# Substitutions in a nanobody modelled against a Eubacteriales DUF5104 domain-containing protein

The surface covered by the binder comprised several strands, rich in acidic and aromatic residues, and an adjoining helix and loop of the target, a DUF5104 domain-containing protein from Eubacteriales (possibly a single domain of it). The binder was a 112-residue nanobody. All structures and binding effects described here were computed, and none was measured.

Target sequence: MFSQNSKKDIEDINKQISSFFEFIDGDIQEYSGDCASSSENNNGNKRIELDGMYHISTSKNEYYLNFYMVYKADDVPSDIGLSKIEIATEQTVNRENFMWDTSENGIFVVRE

Starting nanobody: EVQLVESGGGLVQAGGSLRLSCVASGITIDNKFMAWYRQPPGNERDWVATITKRHTFYADSVKGRFTVSRDNAKNTLYLQMNSLEPEDTATYYCWDKKYNIWGQGTLVTVSS

The predicted pose of the binder on its target:
Amino acid sequence: MFSQNSKKDIEDINKQISSFFEFIDGDIQEYSGDCASSSENNNGNKRIELDGMYHISTSKNEYYLNFYMVYKADDVPSDIGLSKIEIATEQTVNRENFMWDTSENGIFVVRE
Amino acid sequence: EVQLVESGGGLVQAGGSLRLSCVASGITIDNKFMAWYRQPPGNERDWVATITKRHTFYADSVKGRFTVSRDNAKNTLYLQMNSLEPEDTATYYCWDKKYNIWGQGTLVTVSS
């Protein structure tokens, strides 16, 4: 599901996926947030991007999730796919000096 | 050129209110994911609030006291700050997620 531009090697991506699912604890009970699309047309070449942010409550913890993906990219098909997903506990998000955003694409657990 | 310009900061007594503005130029903020961060003196930036297409998210330290909103006609993001505390003293920055662009900041000083 990752875009070709975000892939480094298969083993590294598999490790990131495993870390992401191990990080989430409990059963999902509630969530709120949204996903919004944006589109551009450059000389007949379309690009559609999706941004999302969610607050998620499980039976054991609360999380914030951010993601970015490219749904359509006529000029750069290698961009298509999930570019970045970031997840953090509510406790981590509320610590001093917390910032969303990394310069790298991938799946990231934002730890303390 | 894309620019974000914050204003509305100043000196206020504890318990008081201020409204910060972030005027965008070179981009349209309609439906964009944008955020407010703050940098207390001698510290790094902290996340304060995020506005998405239809939702708002807040750090625990400001929930119930701060409200983020936008006026698409004025291309302006707002942060309404009520019940201010000395711990809210910081330079406040607006941030655009898509372009990863920051404003110059506006200083808020809350005296006891």
């Amino acid at each position: 599901m990752f875009s070709q531009n975000s892939k480094k090697d298969i083993e590294d991506i598999n490790k990131q996926i495993s870390s992401f699912f191990e990080f989430i604890d409990g059963d999902i009970q509630e969530y709120s947030g949204d996903c919004a699309s944006s589109s551009e047309n450059n000389n007949g070449n379309k690009r559609i991007e999706l941004d999302g942010m969610y607050h998620i409550s499980t039976s054991k913890n609360e999380y914030y999730l951010n993601f970015y993906m490219v749904y359509k990219a006529d000029d750069v098909p290698s961009d298509i796919g999930l570019s970045k997903i970031e997840i953090a506990t509510e406790q981590t998000v509320n610590r001093e000096n917390f910032m969303w955003d990394t310069s790298e694409n991938g799946i990231f657990v934002v730890r303390e | 050129e894309v620019q974000l310009v914050e204003s509305g900061g100043g000196l206020v007594q504890a318990g008081g209110s201020l409204r910060l503005s972030c005027v965008a130029s070179g981009i349209t903020i309609d439906n964009k994911f944008m955020a407010w961060y703050r940098q207390p003196p001698g510290n790094e930036r902290d996340w304060v609030a995020t506005i998405t297409k239809r939702h708002t998210f807040y750090a625990d330290s400001v929930k119930g006291r701060f409200t983020v909103s936008r006026d698409n006609a004025k291309n302006t993001l707002y942060l309404q700050m009520n019940s201010l505390e000395p711990e809210d003293t910081a330079t406040y920055y607006c941030w655009d997620k898509k372009y990863n662009i920051w404003g110059q900041g506006t200083l808020v000083t809350v005296s006891s």

Residues are numbered sequentially along each chain, without an antibody numbering scheme. Initially, the binder's CDR2 loop lay against target G33, D34, A36 and M53, CDR1 also reached A36 and M53, and CDR3 faced target E40, E49 and D51. Framework residues met the helix and loop from target E90 to W100. Every substitution was made in the binder and compared with the baseline, the best design up to that point.

1. With K98->N, predicted binding went down. This CDR3 lysine had formed salt bridges with target E40 and E49, and the variant could not be placed reliably on the target. Asparagine is shorter and neutral, so it probably could not replace a positive charge between two carboxylates.

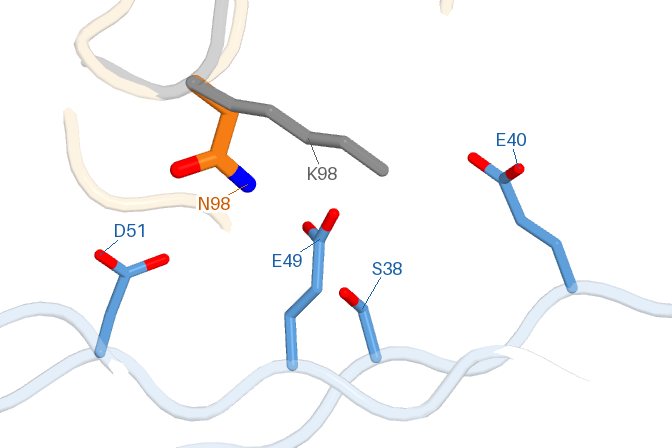
K98->N overlaid on the baseline pose near target E40 and E49, with the old side chain gray, the new one orange and target residues blue. Throughout, dashed lines are the polar contacts of just the one model drawn; the text follows the consensus of the predictions, so the two can differ.

2. When introduced into CDR2, T50->D impaired modelled binding. The threonine had rested against target M53, whereas the aspartate variant had no dependable docking geometry. Placing a carboxylate against a nonpolar methionine, on an already acidic surface, was likely costly.

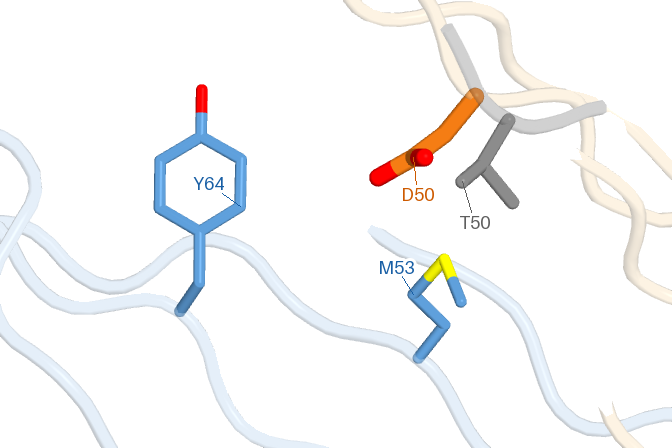
T50->D with target M53 and Y64.

3. As a result of K97->Y, predicted affinity was lost. The CDR3 lysine had lain against target D51 and paired with its charge. Tyrosine cannot make that salt bridge, which may explain why the modelled complex became uncertain.

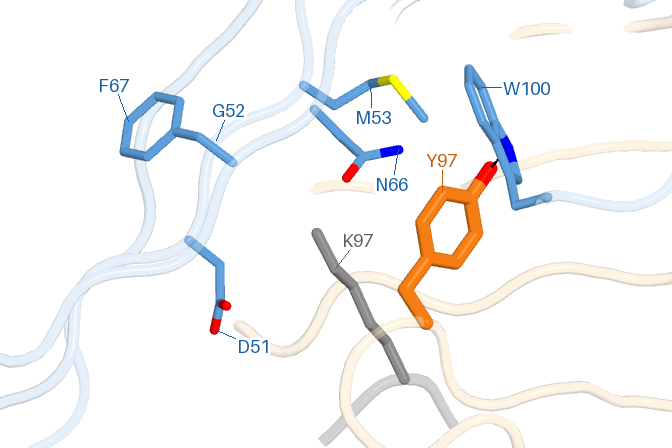
K97->Y with target D51, N66 and F67.

4. With F33->E + K97->H, computed binding fell. In CDR1, F33 had covered target A36, D51, G52 and M53, while K97 had paired with D51. No convincing arrangement emerged for the variant. An acid near target D51 and a mostly neutral histidine in place of lysine were both plausible liabilities, but their effects could not be separated.

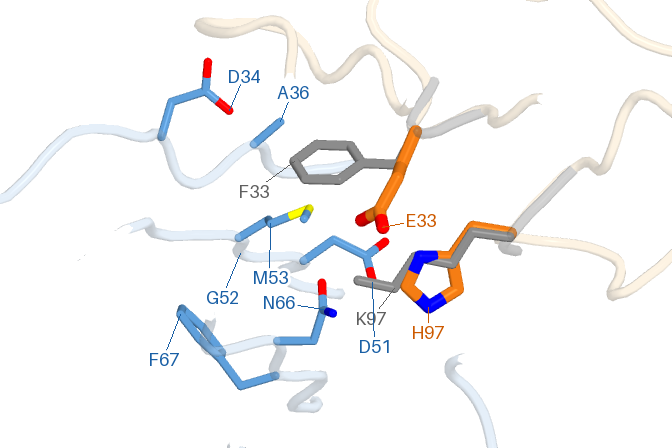
F33->E + K97->H overlaid on the baseline pose near target A36, D51 and M53.

5. Introduced alone, F33->P weakened predicted binding. The phenylalanine's contacts from target A36 to M53 gave way to an unresolved binding mode. Proline offers much less surface and constrains the backbone, and either property could have disturbed this patch.

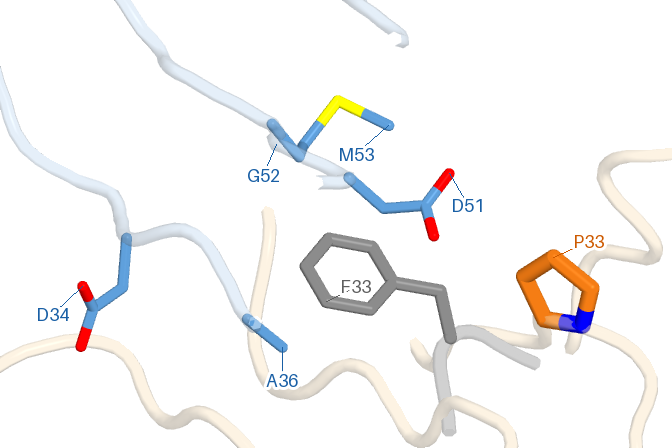
F33->P with target A36, D51, G52 and M53.

6. F33->L + T52->K led to a loss of predicted affinity. The pair removed the CDR1 aromatic ring and the CDR2 hydroxyl that had hydrogen-bonded to target D34, and the binder's position became unclear. Keeping a hydrophobic residue at 33 and offering a positive charge near D34 did not suffice, although neither substitution could be blamed individually.

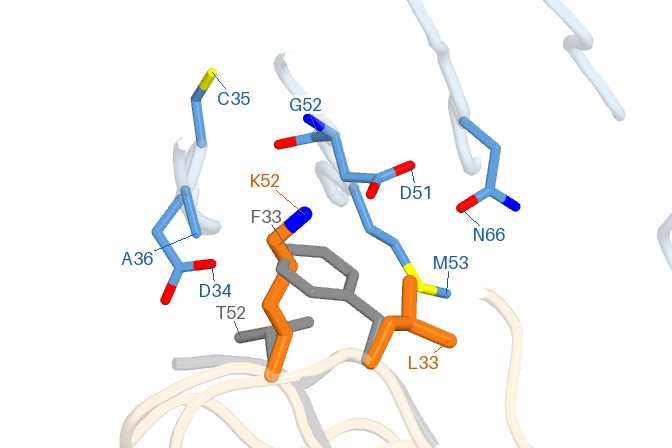
F33->L + T52->K overlaid on the baseline pose near target D34, A36 and M53.

7. With F57->N, modelled binding declined. This CDR2 phenylalanine had nestled against target M53, Y54 and Y64, and the variant lacked a well-defined orientation. A small polar amide was presumably a poor partner for that cluster of methionine and aromatic rings.

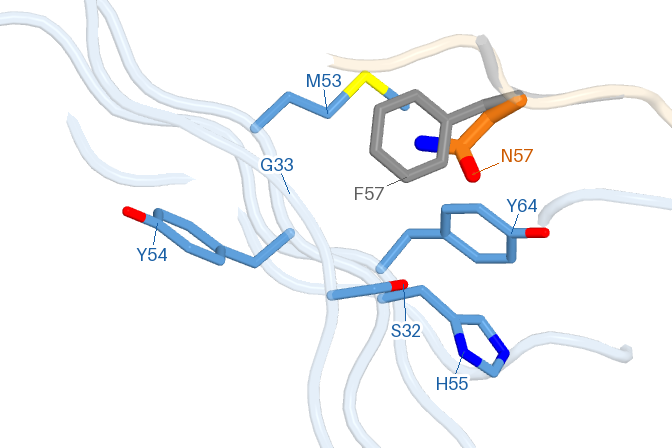
F57->N overlaid on the baseline pose near target M53, Y54 and Y64.

8. Introduced together, T50->D + F57->M impaired predicted binding. Both original residues had touched target M53, and no trustworthy complex was obtained without them. Because T50->D had been unfavorable alone, the trial did not establish whether methionine could stand in for F57.

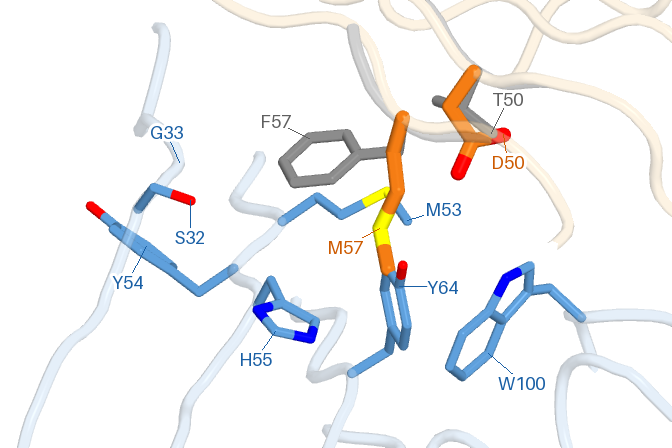
T50->D + F57->M overlaid on the baseline pose near target M53, Y54 and Y64.

9. As a result of H55->Y, predicted affinity was neither appreciably gained nor lost. The CDR2 histidine had lain against target G33 and D34, hydrogen-bonding to both. Another polar ring may have been tolerable, but the variant's placement was too uncertain to show which contacts survived. The starting design remained the baseline.

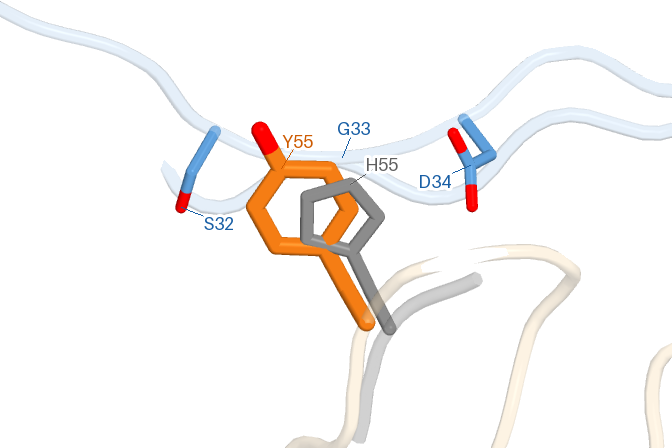
H55->Y with target S32, G33 and D34.

10. With K97->R, predicted binding went up. Arginine kept the salt bridge to target D51 and, although the lysine's packing against that residue was absent, added a hydrogen bond to target N66. Binder R45 also gained contact with target M99, and binder K98 with target E49. The broad guanidinium group probably suited the site by serving an acid and a neighboring amide at once. This variant became the baseline.

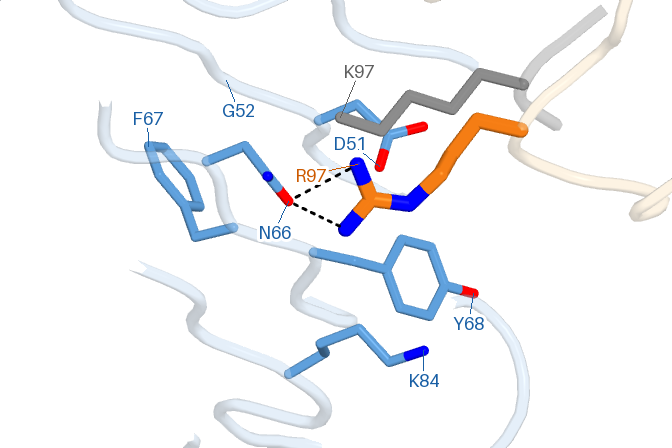
K97->R with target D51, N66 and F67.

11. When introduced into this baseline, K98->R had little effect on computed binding. Arginine preserved the salt bridges to target E40 and E49 but also pressed against target R47, bringing like charges together. Either basic residue appeared to serve, with the added contact perhaps offset by repulsion. K98 was retained.

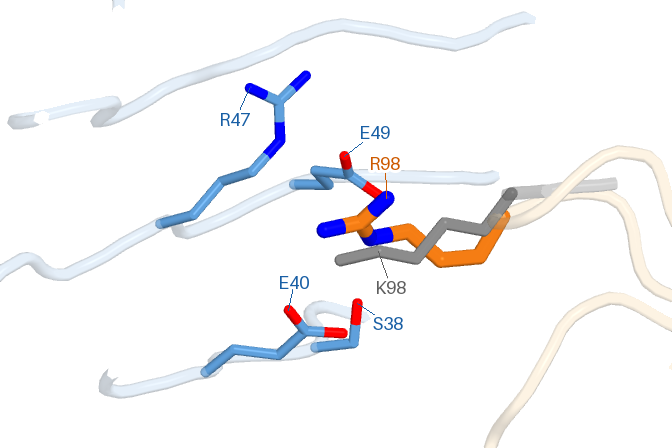
K98->R with target E40, R47 and E49.

12. Through K32->R + K53->R, predicted affinity was gained. In CDR1, K32 had only grazed target S38, and R32 made no lasting contact. In CDR2, R53 stayed against target A36 and added a backbone hydrogen bond to target D34, while binder E44 lost one to target N97. A backbone bond does not require arginine, so the contacts explained the gain only partly, and neither substitution was tested alone. Both entered the baseline.

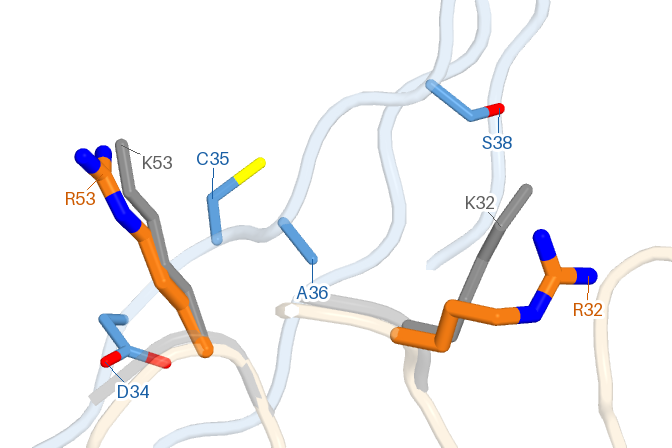
K32->R + K53->R with target D34, A36 and S38.

13. With H55->R, predicted binding dropped sharply. The histidine had lain against target G33 and D34 and hydrogen-bonded to D34, whereas the arginine variant found no credible fit. Given the earlier near-neutral tyrosine result, this site may accommodate a ring better than a long, charged chain, despite the nearby acid.

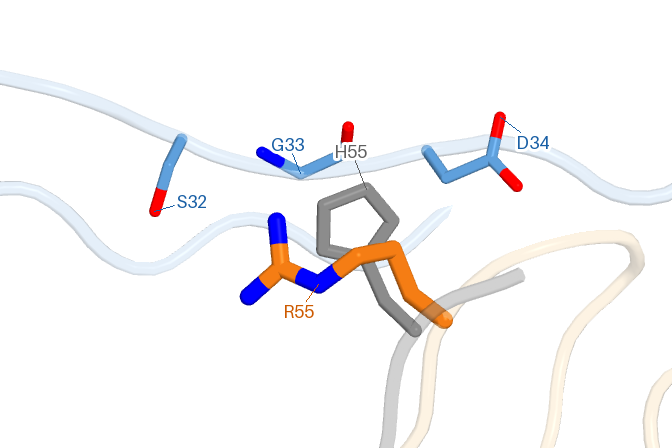
H55->R with target S32, G33 and D34.

14. When introduced into CDR3, R97->L severely impaired modelled binding. In the baseline, arginine had paired with target D51 and hydrogen-bonded to target N66 and the backbone of target F67. Leucine can do none of this, and the complex was no longer predicted with confidence. Together with the tyrosine result, this suggested a need for positive charge here.

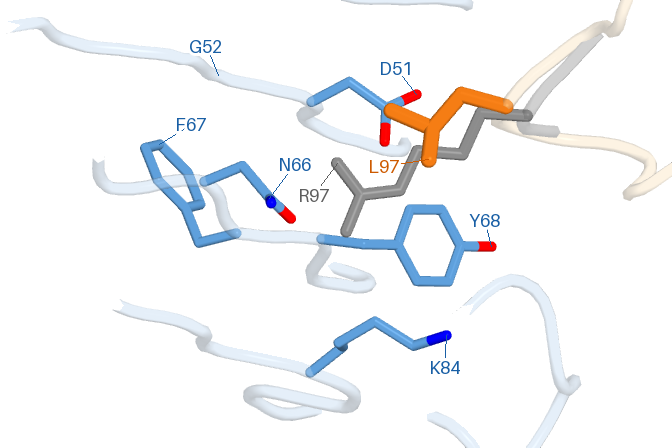
R97->L overlaid on the baseline pose near target D51, N66 and F67.

15. Y58->W left predicted affinity essentially unchanged. Both the tyrosine and the tryptophan at this CDR2 position only brushed target Y64, so the larger ring apparently had little to engage. The substitution was not kept.

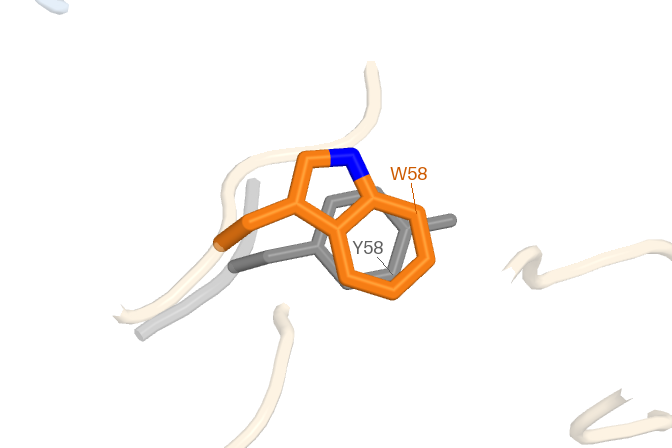
Y58->W, with no target residue close enough to be drawn.

16. With T52->L, computed binding rose. Threonine had hydrogen-bonded to target D34 and touched target M53, whereas leucine spread across target D34, C35, A36, D51 and G52. Binder R53 now lay against D34 and formed a salt bridge with it, and binder W47 reached target Y64. Binder R53 and R54 lost their backbone hydrogen bonds to D34, and binder F33 lost contact with target G52. Broader nonpolar coverage and the new ion pair probably outweighed these losses. The variant became the baseline.

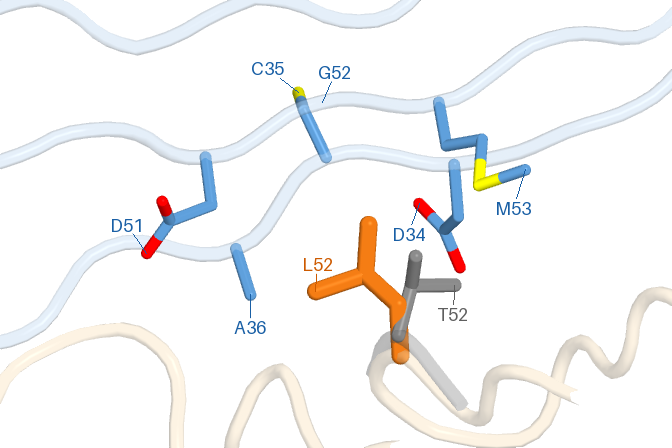
T52->L with target D34, C35, A36, D51 and G52.

17. When introduced into CDR3, Y99->H had no clear effect on predicted binding. The tyrosine had made only marginal contact with target E40, and histidine made no persistent contact, consistent with a peripheral position. Binder F33 gained contact with target N66 without evident benefit, and Y99 was retained.

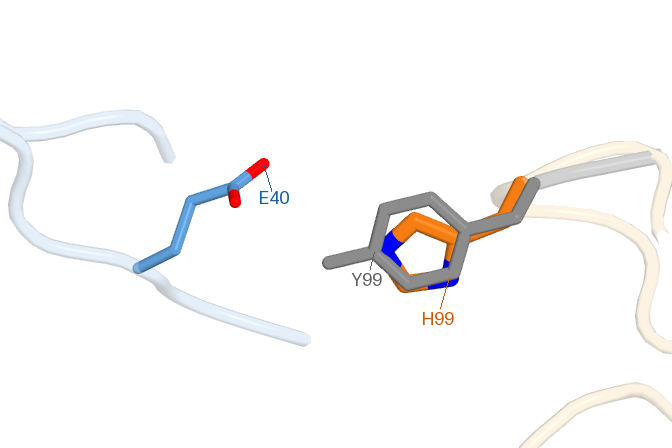
Y99->H with target E40.

The best design was that of trial 16, carrying K32->R + T52->L + K53->R + K97->R. Its predicted binding was far better than that of the starting nanobody, and its interface was modelled with confidence.

Final nanobody: EVQLVESGGGLVQAGGSLRLSCVASGITIDNRFMAWYRQPPGNERDWVATILRRHTFYADSVKGRFTVSRDNAKNTLYLQMNSLEPEDTATYYCWDRKYNIWGQGTLVTVSS

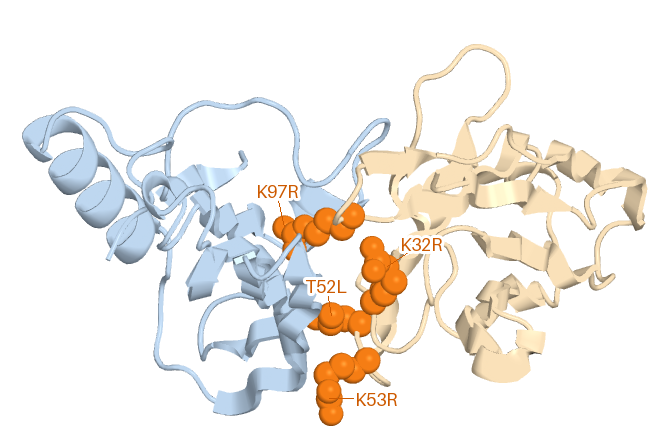
The final complex, with the target pale blue, the binder pale orange and side chains differing from the start as orange spheres.

Against this target, the predictions favored a nonpolar center bordered by well-placed positive charges. Binder F33, T50 and F57 surrounded target M53, and leucine at 52 covered the adjacent strands. Arginine was preferred at 97, where it finally paired with target D51 and D101 and hydrogen-bonded to target N66 and F67. Position 98 accepted lysine or arginine opposite target E49, and binder R53 paired with target D34. Position 55 suited histidine, with tyrosine possibly tolerated, while the changes at 58 and 99 mattered little.

The framework supplied further contacts that were never varied. Binder W47 lay against target M53, Y64, V93, F98 and W100, and binder Y37, R45 and W102 met target M99. Binder E44 and D46 hydrogen-bonded to target N97, binder D60 did so to target N94, and binder K63 paired with target E90.

The predictions disfavored removing the charge at 97 or 98, and placing proline at 33, aspartate at 50, asparagine at 57 or arginine at 55. Although the surface was acidic, positive charge appeared useful only where the side chain also fitted.